# Fitting a nanobody to a ribonuclease P protein

How can a binder grip a surface where positively charged arginines and lysines lie among aromatic and aliphatic side chains? Charges need water or polar partners, while their oily neighbours favor burial. That is the problem posed by this site on the ribonuclease P protein component from a Syntrophomonadaceae bacterium.

Target sequence: MLDKDSRIRKNKDYQRIFQKSRWISGRWVTLHYRSGEGKRSRWGIVVSRRVGNAVVRNRVRRKIRVICAALDLRLTRKIDLIIVGKKGIDKADFWDLKADLEQICRRAQLIRERGKVEPEKKGTEHGK

Starting nanobody: QVQLVESGGGLVQPGGSLRLSCAASGFTLSDHWMSWVRQAPGEGFEWVSSIFPDGSVIDGDSAKGRFTTSRDDAKNTLYLQMSNLQPEDTGVYYCATHDEEGGWLYLDSWGQGTQVTVSS

Here is the predicted structure of the unmutated complex.
Amino acid sequence: MLDKDSRIRKNKDYQRIFQKSRWISGRWVTLHYRSGEGKRSRWGIVVSRRVGNAVVRNRVRRKIRVICAALDLRLTRKIDLIIVGKKGIDKADFWDLKADLEQICRRAQLIRERGKVEPEKKGTEHGK
Amino acid sequence: QVQLVESGGGLVQPGGSLRLSCAASGFTLSDHWMSWVRQAPGEGFEWVSSIFPDGSVIDGDSAKGRFTTSRDDAKNTLYLQMSNLQPEDTGVYYCATHDEEGGWLYLDSWGQGTQVTVSS
């Protein structure tokens, strides 16, 4: 658990991302994302108290962490991502949650498809 | 320097057993949540299990009832005991440590993997 000063810095970082990021909403989560400023991609996970008590929230966070770890290897560029759990997410089984996060990342063109050849140097991504 | 080295993979017949090891160096394994993840040929990554500092384990659906995740804190080593292996369990198995800094997760610290092949 983060100490008080670390939670304050975390909240300011997340708010900065929220203000200048794109977002996509799925069944169980909302993904906020923007090009990363560091040398590594990084993930934030937000599961509010409205989802449940500390035990419930930690169980949800643990599922999201595993899914994020799997998706990180498929990221096509350095990205700052924040996953925000929606009310009711505690009722999603692992596979439903994984499918939701995966399709969101695919729609945002953040991950490469299995077995696909990477796009050529020009025109690799067109979201508009 | 953080290192993860997986071992114990191999070729087994359906119904067989294997014990995978993940030796960690450069950090204390029991201070971090750790995961086993696998990738079958031509498929995406599948979470197998995770173990947390308090020793609690969360198993994925494919591992439930067949795989046991444990660690030996004295040897700084994570284990995956697999039993009743089936061809669908074929793939590369990775252990992963996950870094947290300032509330951010950094998820790019996986080992090189160990191959498990289940065929008759």

All structures here are computer models, and all binding effects are predicted from them, not measured. Numbering is sequential along each chain, without an antibody scheme. Each trial mutates the baseline, the best nanobody so far.

## CDR3 and the neighbouring loops

What happens with E to S at position 100 and G to D at position 103, both in CDR3? The variant scores far below the baseline. E100's salt bridge to target R65 is no longer possible, and G103, whose backbone hydrogen-bonds to target Y14, acquires a charged side chain. Either could matter, and the variant has no reliable pose.

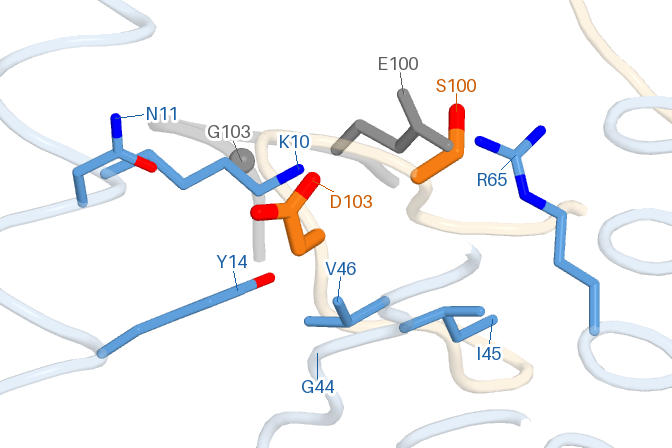
Mutations to S100 and D103, laid onto the earlier pose near target Y14 and R65, with old side chains gray, new ones orange and target residues blue. Only one of the repeated predictions is pictured each time, with dashes for its possible hydrogen bonds; the discussion ignores those that don't recur across predictions.

How does CDR3 take G to Y at position 102 with L to V at position 107? The pair ranks lower. G102 only grazes target K10, whereas L107 rests against target W43, C68, A69 and D72. Valine may reach less well, but its placement is uncertain and the tyrosine could be responsible.

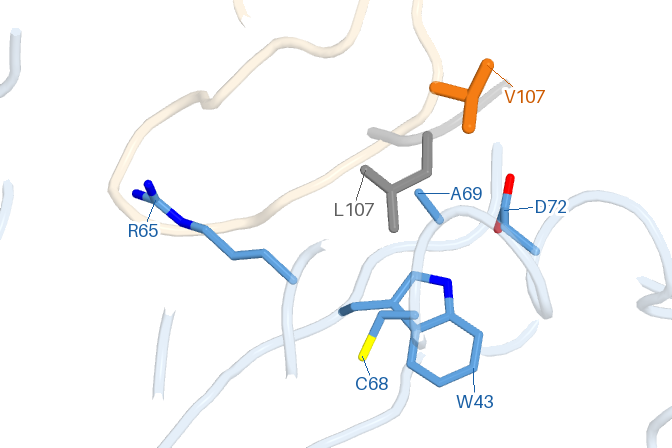
L to V at position 107, beside target W43, C68, A69 and D72.

What about F to L at position 52 in CDR2, with E to D at position 100? The modelled interaction gets much weaker. F52 originally lies against target R62, and no dependable new pose emerges. Aspartate keeps the charge but may be too short for target R65.

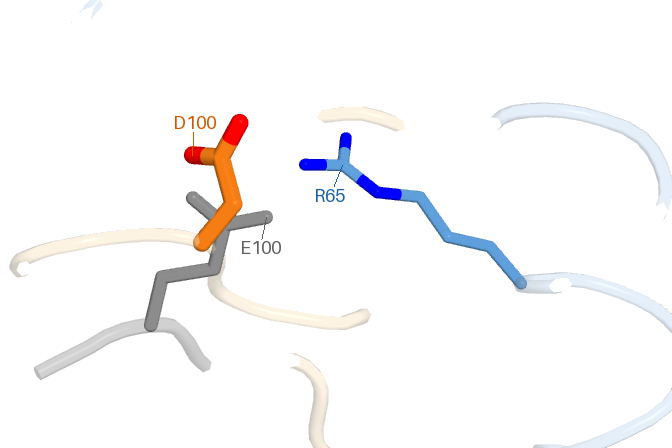
E to D at position 100, laid onto the earlier pose beside target R65.

What follows from W to I at position 33 in CDR1 and H to Y at position 98 in CDR3? This design ranks higher, and both mutations carry forward. I33 keeps target R65 but releases V66. Where H98 hardly reached target A69, Y98 contacts A69 and D72, hydrogen-bonding to both, with A69 offering its backbone. These gains plausibly outweigh a lost salt bridge between binder D99 and target R40, though neither mutation is tested alone.

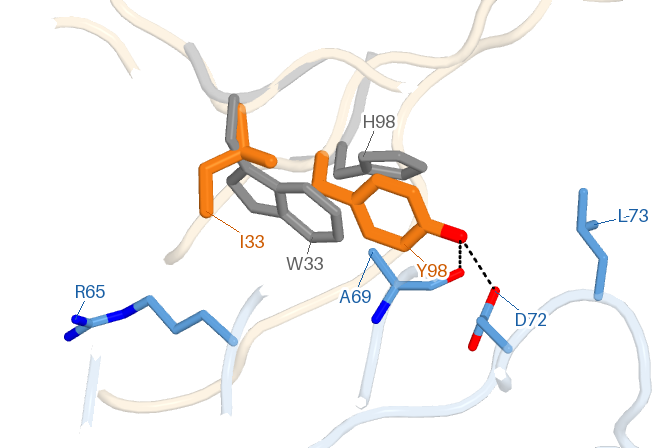
Mutations to I33 and Y98 near target R65, A69 and D72, with the old binder laid onto the new pose.

How do L to Y at position 105 and Y to R at position 106 fare in CDR3? They underperform heavily in silico. L105 pairs its backbone with that of target W43, and Y106 leans on target R40. An arginine there might be repelled, but the variant cannot be placed with confidence.

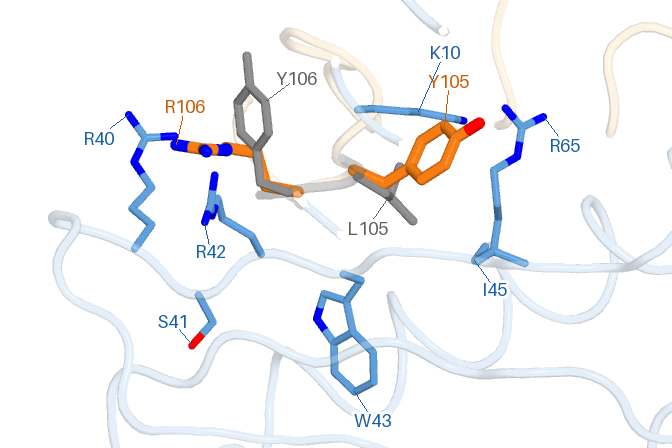
Mutations to Y105 and R106, near target R40, R42, W43 and R65.

And further along the loop, L to F at position 107 with D to S at position 108? The ranking is essentially unchanged, so the baseline stays. The binder gives up backbone hydrogen bonds and a salt bridge to target R40, along with Y98's hydrogen bonds. F107 settles against target A69, D72 and L73, which may compensate.

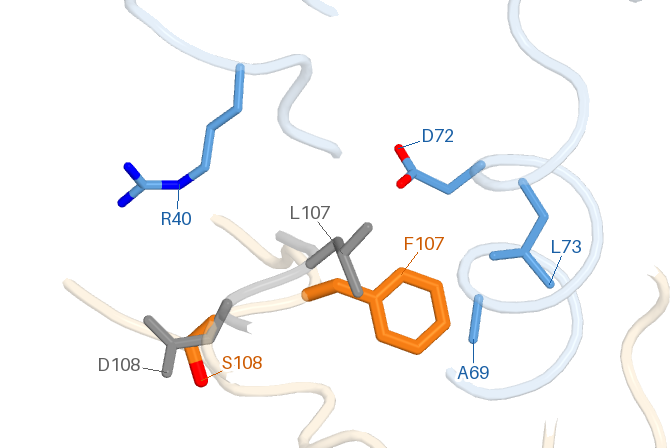
Mutations to F107 and S108, near target R40, A69, D72 and L73.

What does G to L at position 103 do alone? It ranks far lower. The backbone hydrogen bond to target Y14 survives and leucine adds packing there, so the contacts do not explain the drop. The loop may need glycine's conformational freedom.

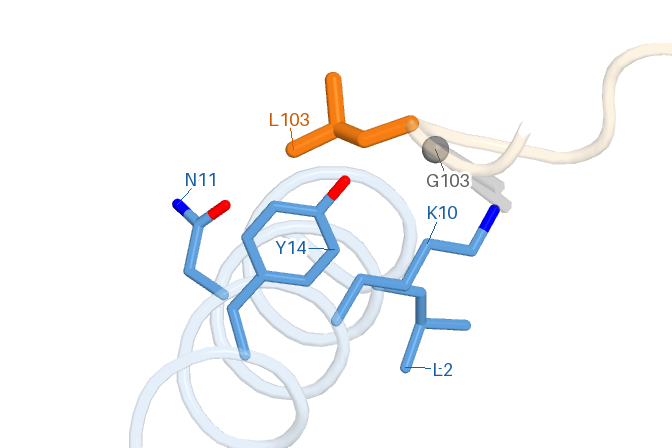
G to L at position 103, beside target K10 and Y14.

## Along the target's arginine-bearing helix

How does E to Q at position 100 compare? It scores below the baseline. The salt bridge to target R65 gives way to a glancing contact. Because glutamine is similar in size but neutral, the charge itself appears to matter.

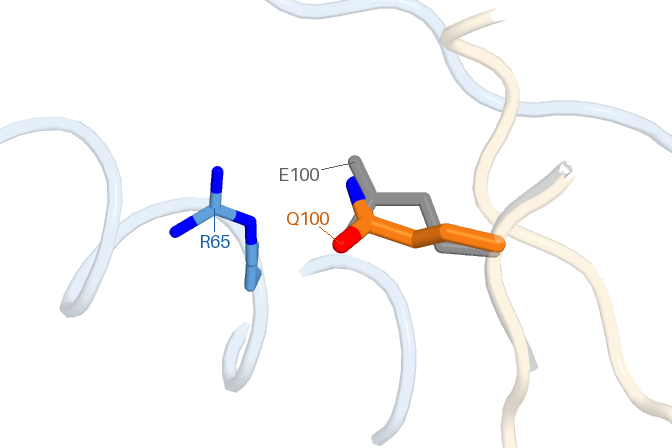
E to Q at position 100, beside target R65.

What comes of S to M at position 50 in CDR2? The modelled interaction weakens sharply. Serine sits against target V66, where methionine may lack room, although no trustworthy pose confirms this.

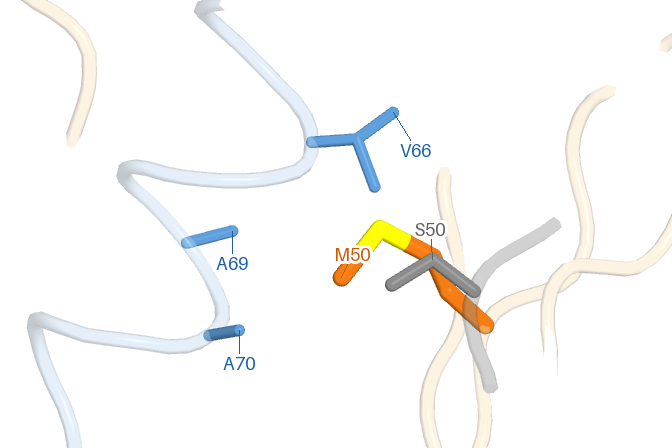
S to M at position 50, near target V66, A69 and A70.

What of D to W at position 54 in CDR2, with L to M at position 105? Together they score far below the baseline. W54 touches target R62 but cannot form aspartate's salt bridge, and binder S56 loses its hydrogen bond to that arginine. M105 adds contacts with target C68 and A69, making the polar losses the likelier cause.

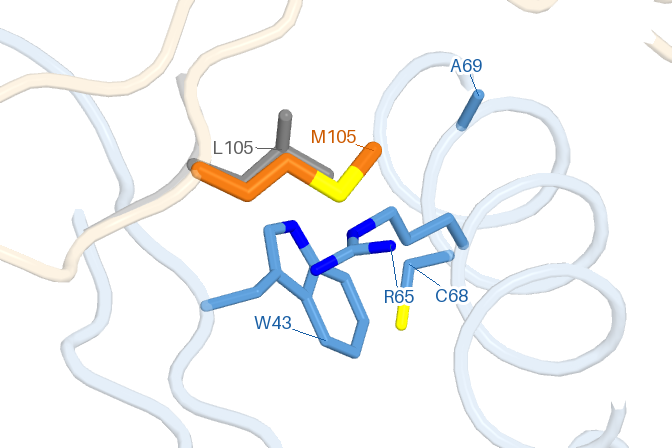
L to M at position 105, among target W43, R65, C68 and A69.

And L to F at position 105 by itself? It outperforms the baseline in silico and is kept. Phenylalanine preserves the backbone bond to target W43 and the contact with R65, while adding packing against target W43 and C68. The ring seems to fill this space better, even though binder Y98 loses its hydrogen bond to target D72.

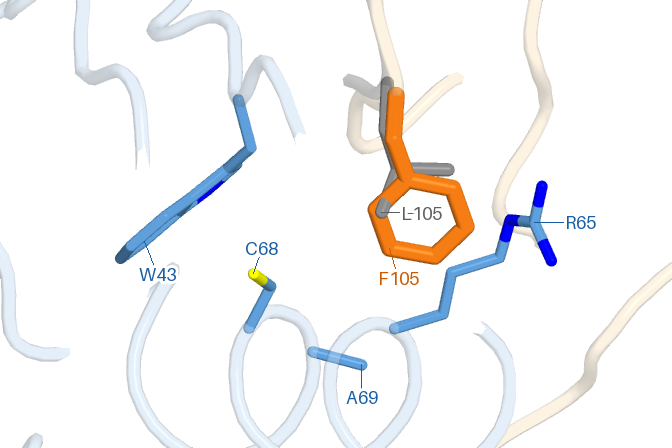
L to F at position 105, among target W43, R65, C68 and A69.

What if F to L at position 52 accompanies D to G at position 108? The pair scores above the baseline and replaces it. L52 still contacts target R62 and V66, while G108 makes a backbone hydrogen bond to target R40, which D108 by now only brushed. Binder Y98 regains its bond to target D72, though other contacts with target R62 and V66 disappear. Credit cannot be divided, but the result points to D100 as the problem in the earlier L52 variant.

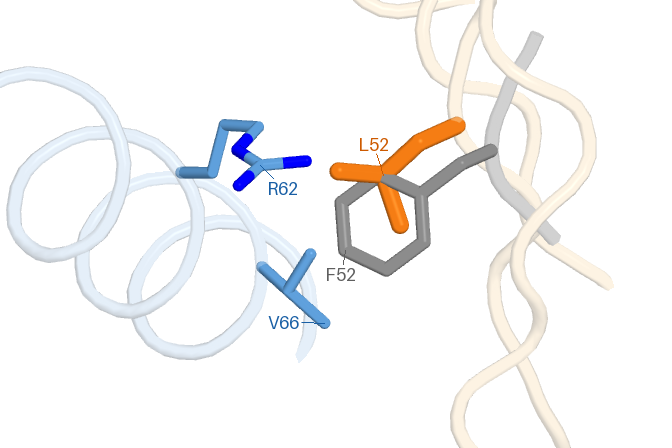
F to L at position 52, beside target R62 and V66.

Where do D to L at position 59 in CDR2 and F to R at position 105 lead? The design ranks much lower. Position 59 scarcely meets target W95 either way. R105 keeps the backbone bond but loses the ring's packing on target W43 and C68, and its positive charge near target R65 probably causes repulsion.

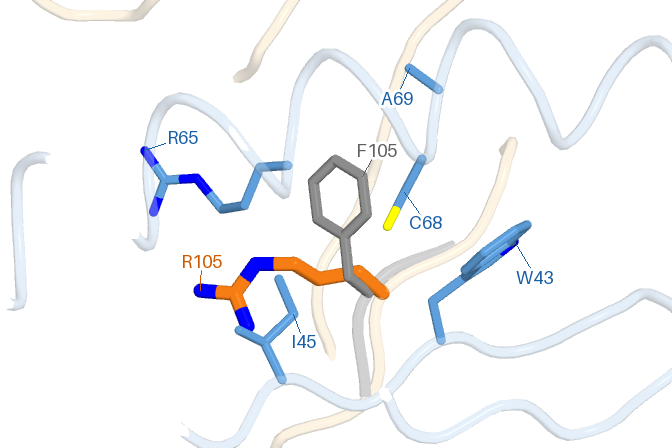
F to R at position 105, near target W43, I45 and R65.

What happens with I to W at position 33 and G to Y at position 102? The result falls far below the baseline. W33 adds contacts with target R62 and V66, and Y102 reaches target S6, so lost packing is no explanation. Both variants carrying Y102 rank lower, which casts suspicion on it without isolating it.

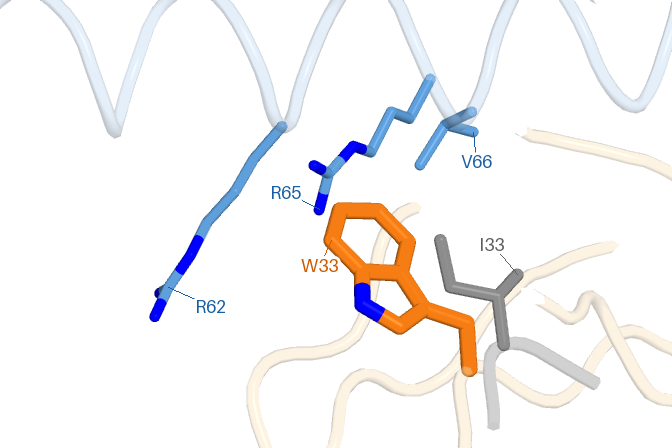
I to W at position 33, beside target R62, R65 and V66.

How about S to K at position 35 in CDR1, with S to V at position 50? The modelled interaction gets far weaker. Both serines lie just within reach of target A69. Larger residues may crowd the helix, though the variant's position is unresolved.

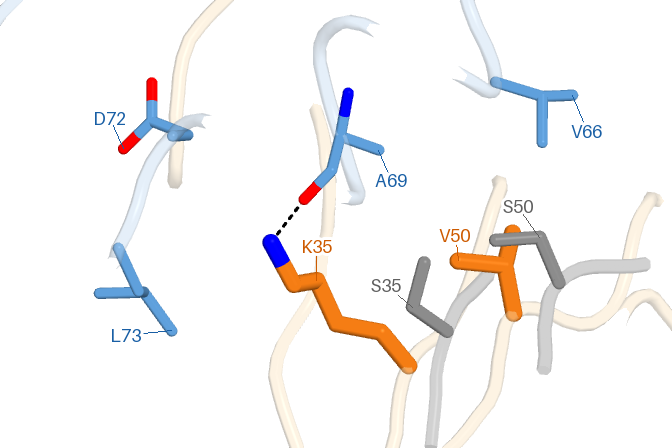
Mutations to K35 and V50, near target V66, A69, D72 and L73.

What do I to L at position 33 and F to L at position 105 yield? They score about level with the baseline and are not kept. L33 picks up target V66, while L105 surrenders packing on target W43 and C68, so gain and loss may cancel.

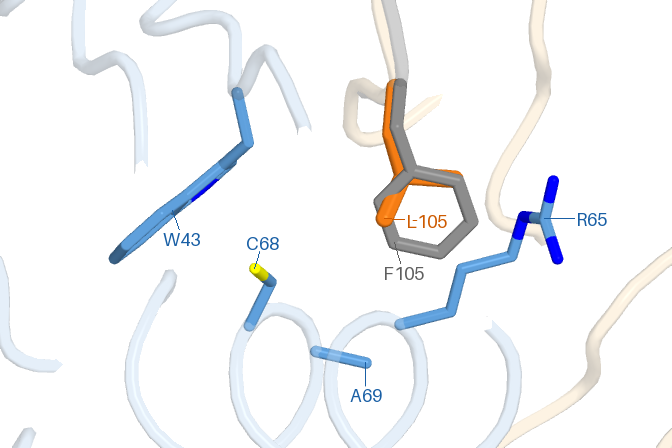
F to L at position 105, among target W43, R65, C68 and A69.

## CDR3 against the target's amino terminus and strand

How does the loop respond to G to P at position 102 and G to S at position 103? It underperforms in silico. P102 meets target L2 and S6, and S103 meets target K10 while keeping the bond to Y14. Added contact again brings no benefit, consistent with a loop shape that favors glycine.

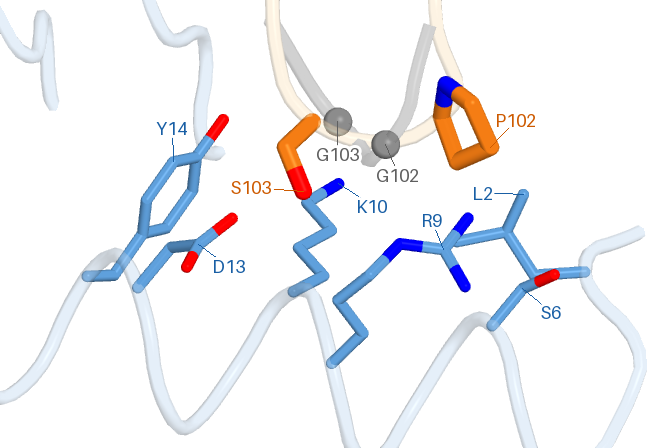
Mutations to P102 and S103, near target L2, S6, K10 and Y14.

What does Y to H at position 106 change? The ranking holds about steady, and the baseline remains. Either ring lies against target R40 and R42, suggesting that the smaller one suffices.

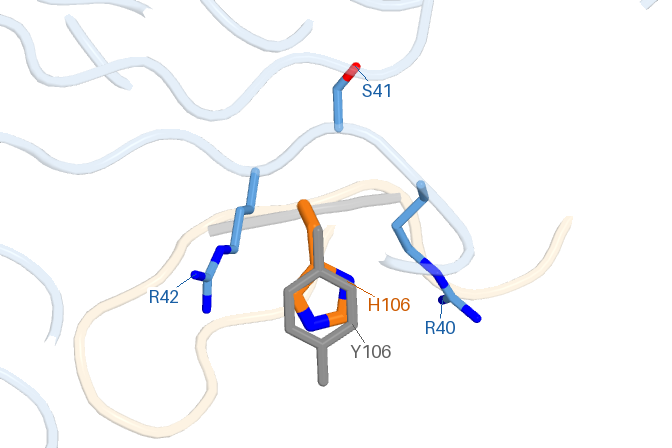
Y to H at position 106, beside target R40, S41 and R42.

## The whole interface

The best design carries I33, L52, Y98, F105 and G108. It ranks far higher than the start, with a confidently predicted interface.

Final nanobody: QVQLVESGGGLVQPGGSLRLSCAASGFTLSDHIMSWVRQAPGEGFEWVSSILPDGSVIDGDSAKGRFTTSRDDAKNTLYLQMSNLQPEDTGVYYCATYDEEGGWFYLGSWGQGTQVTVSS

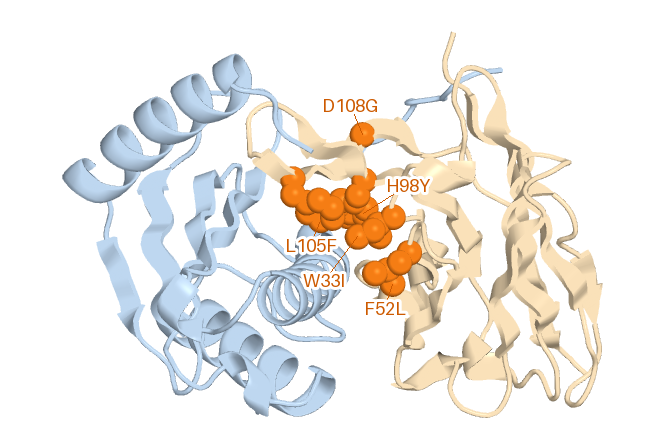
The final complex, with the target pale blue, the binder pale orange and side chains that differ from the start as orange spheres.

So what does this target want? The predictions favor acidic binder residues facing its helical arginines: E100 for target R65 and, less directly tested, D54 for target R62. They also favor aromatics in CDR3, with F105 against target W43 and C68, and Y98, introduced alongside I33, against target A69 and D72. Position 106 accepts tyrosine or histidine.

Binder W104 nestles among target Y14, I17, W43 and I82. In the framework, F45 and W110 cover target L73, and W47 meets target F94 and W95. These aromatics appear to carry much of the packing, although none is mutated here.

The predictions also favor keeping glycine at 103 and probably 102, and small side chains at 50 and perhaps 35. They disfavor removing the acids at 54 and 100 or placing positive charge beside the target's arginines, and they do not reward extra contact for its own sake.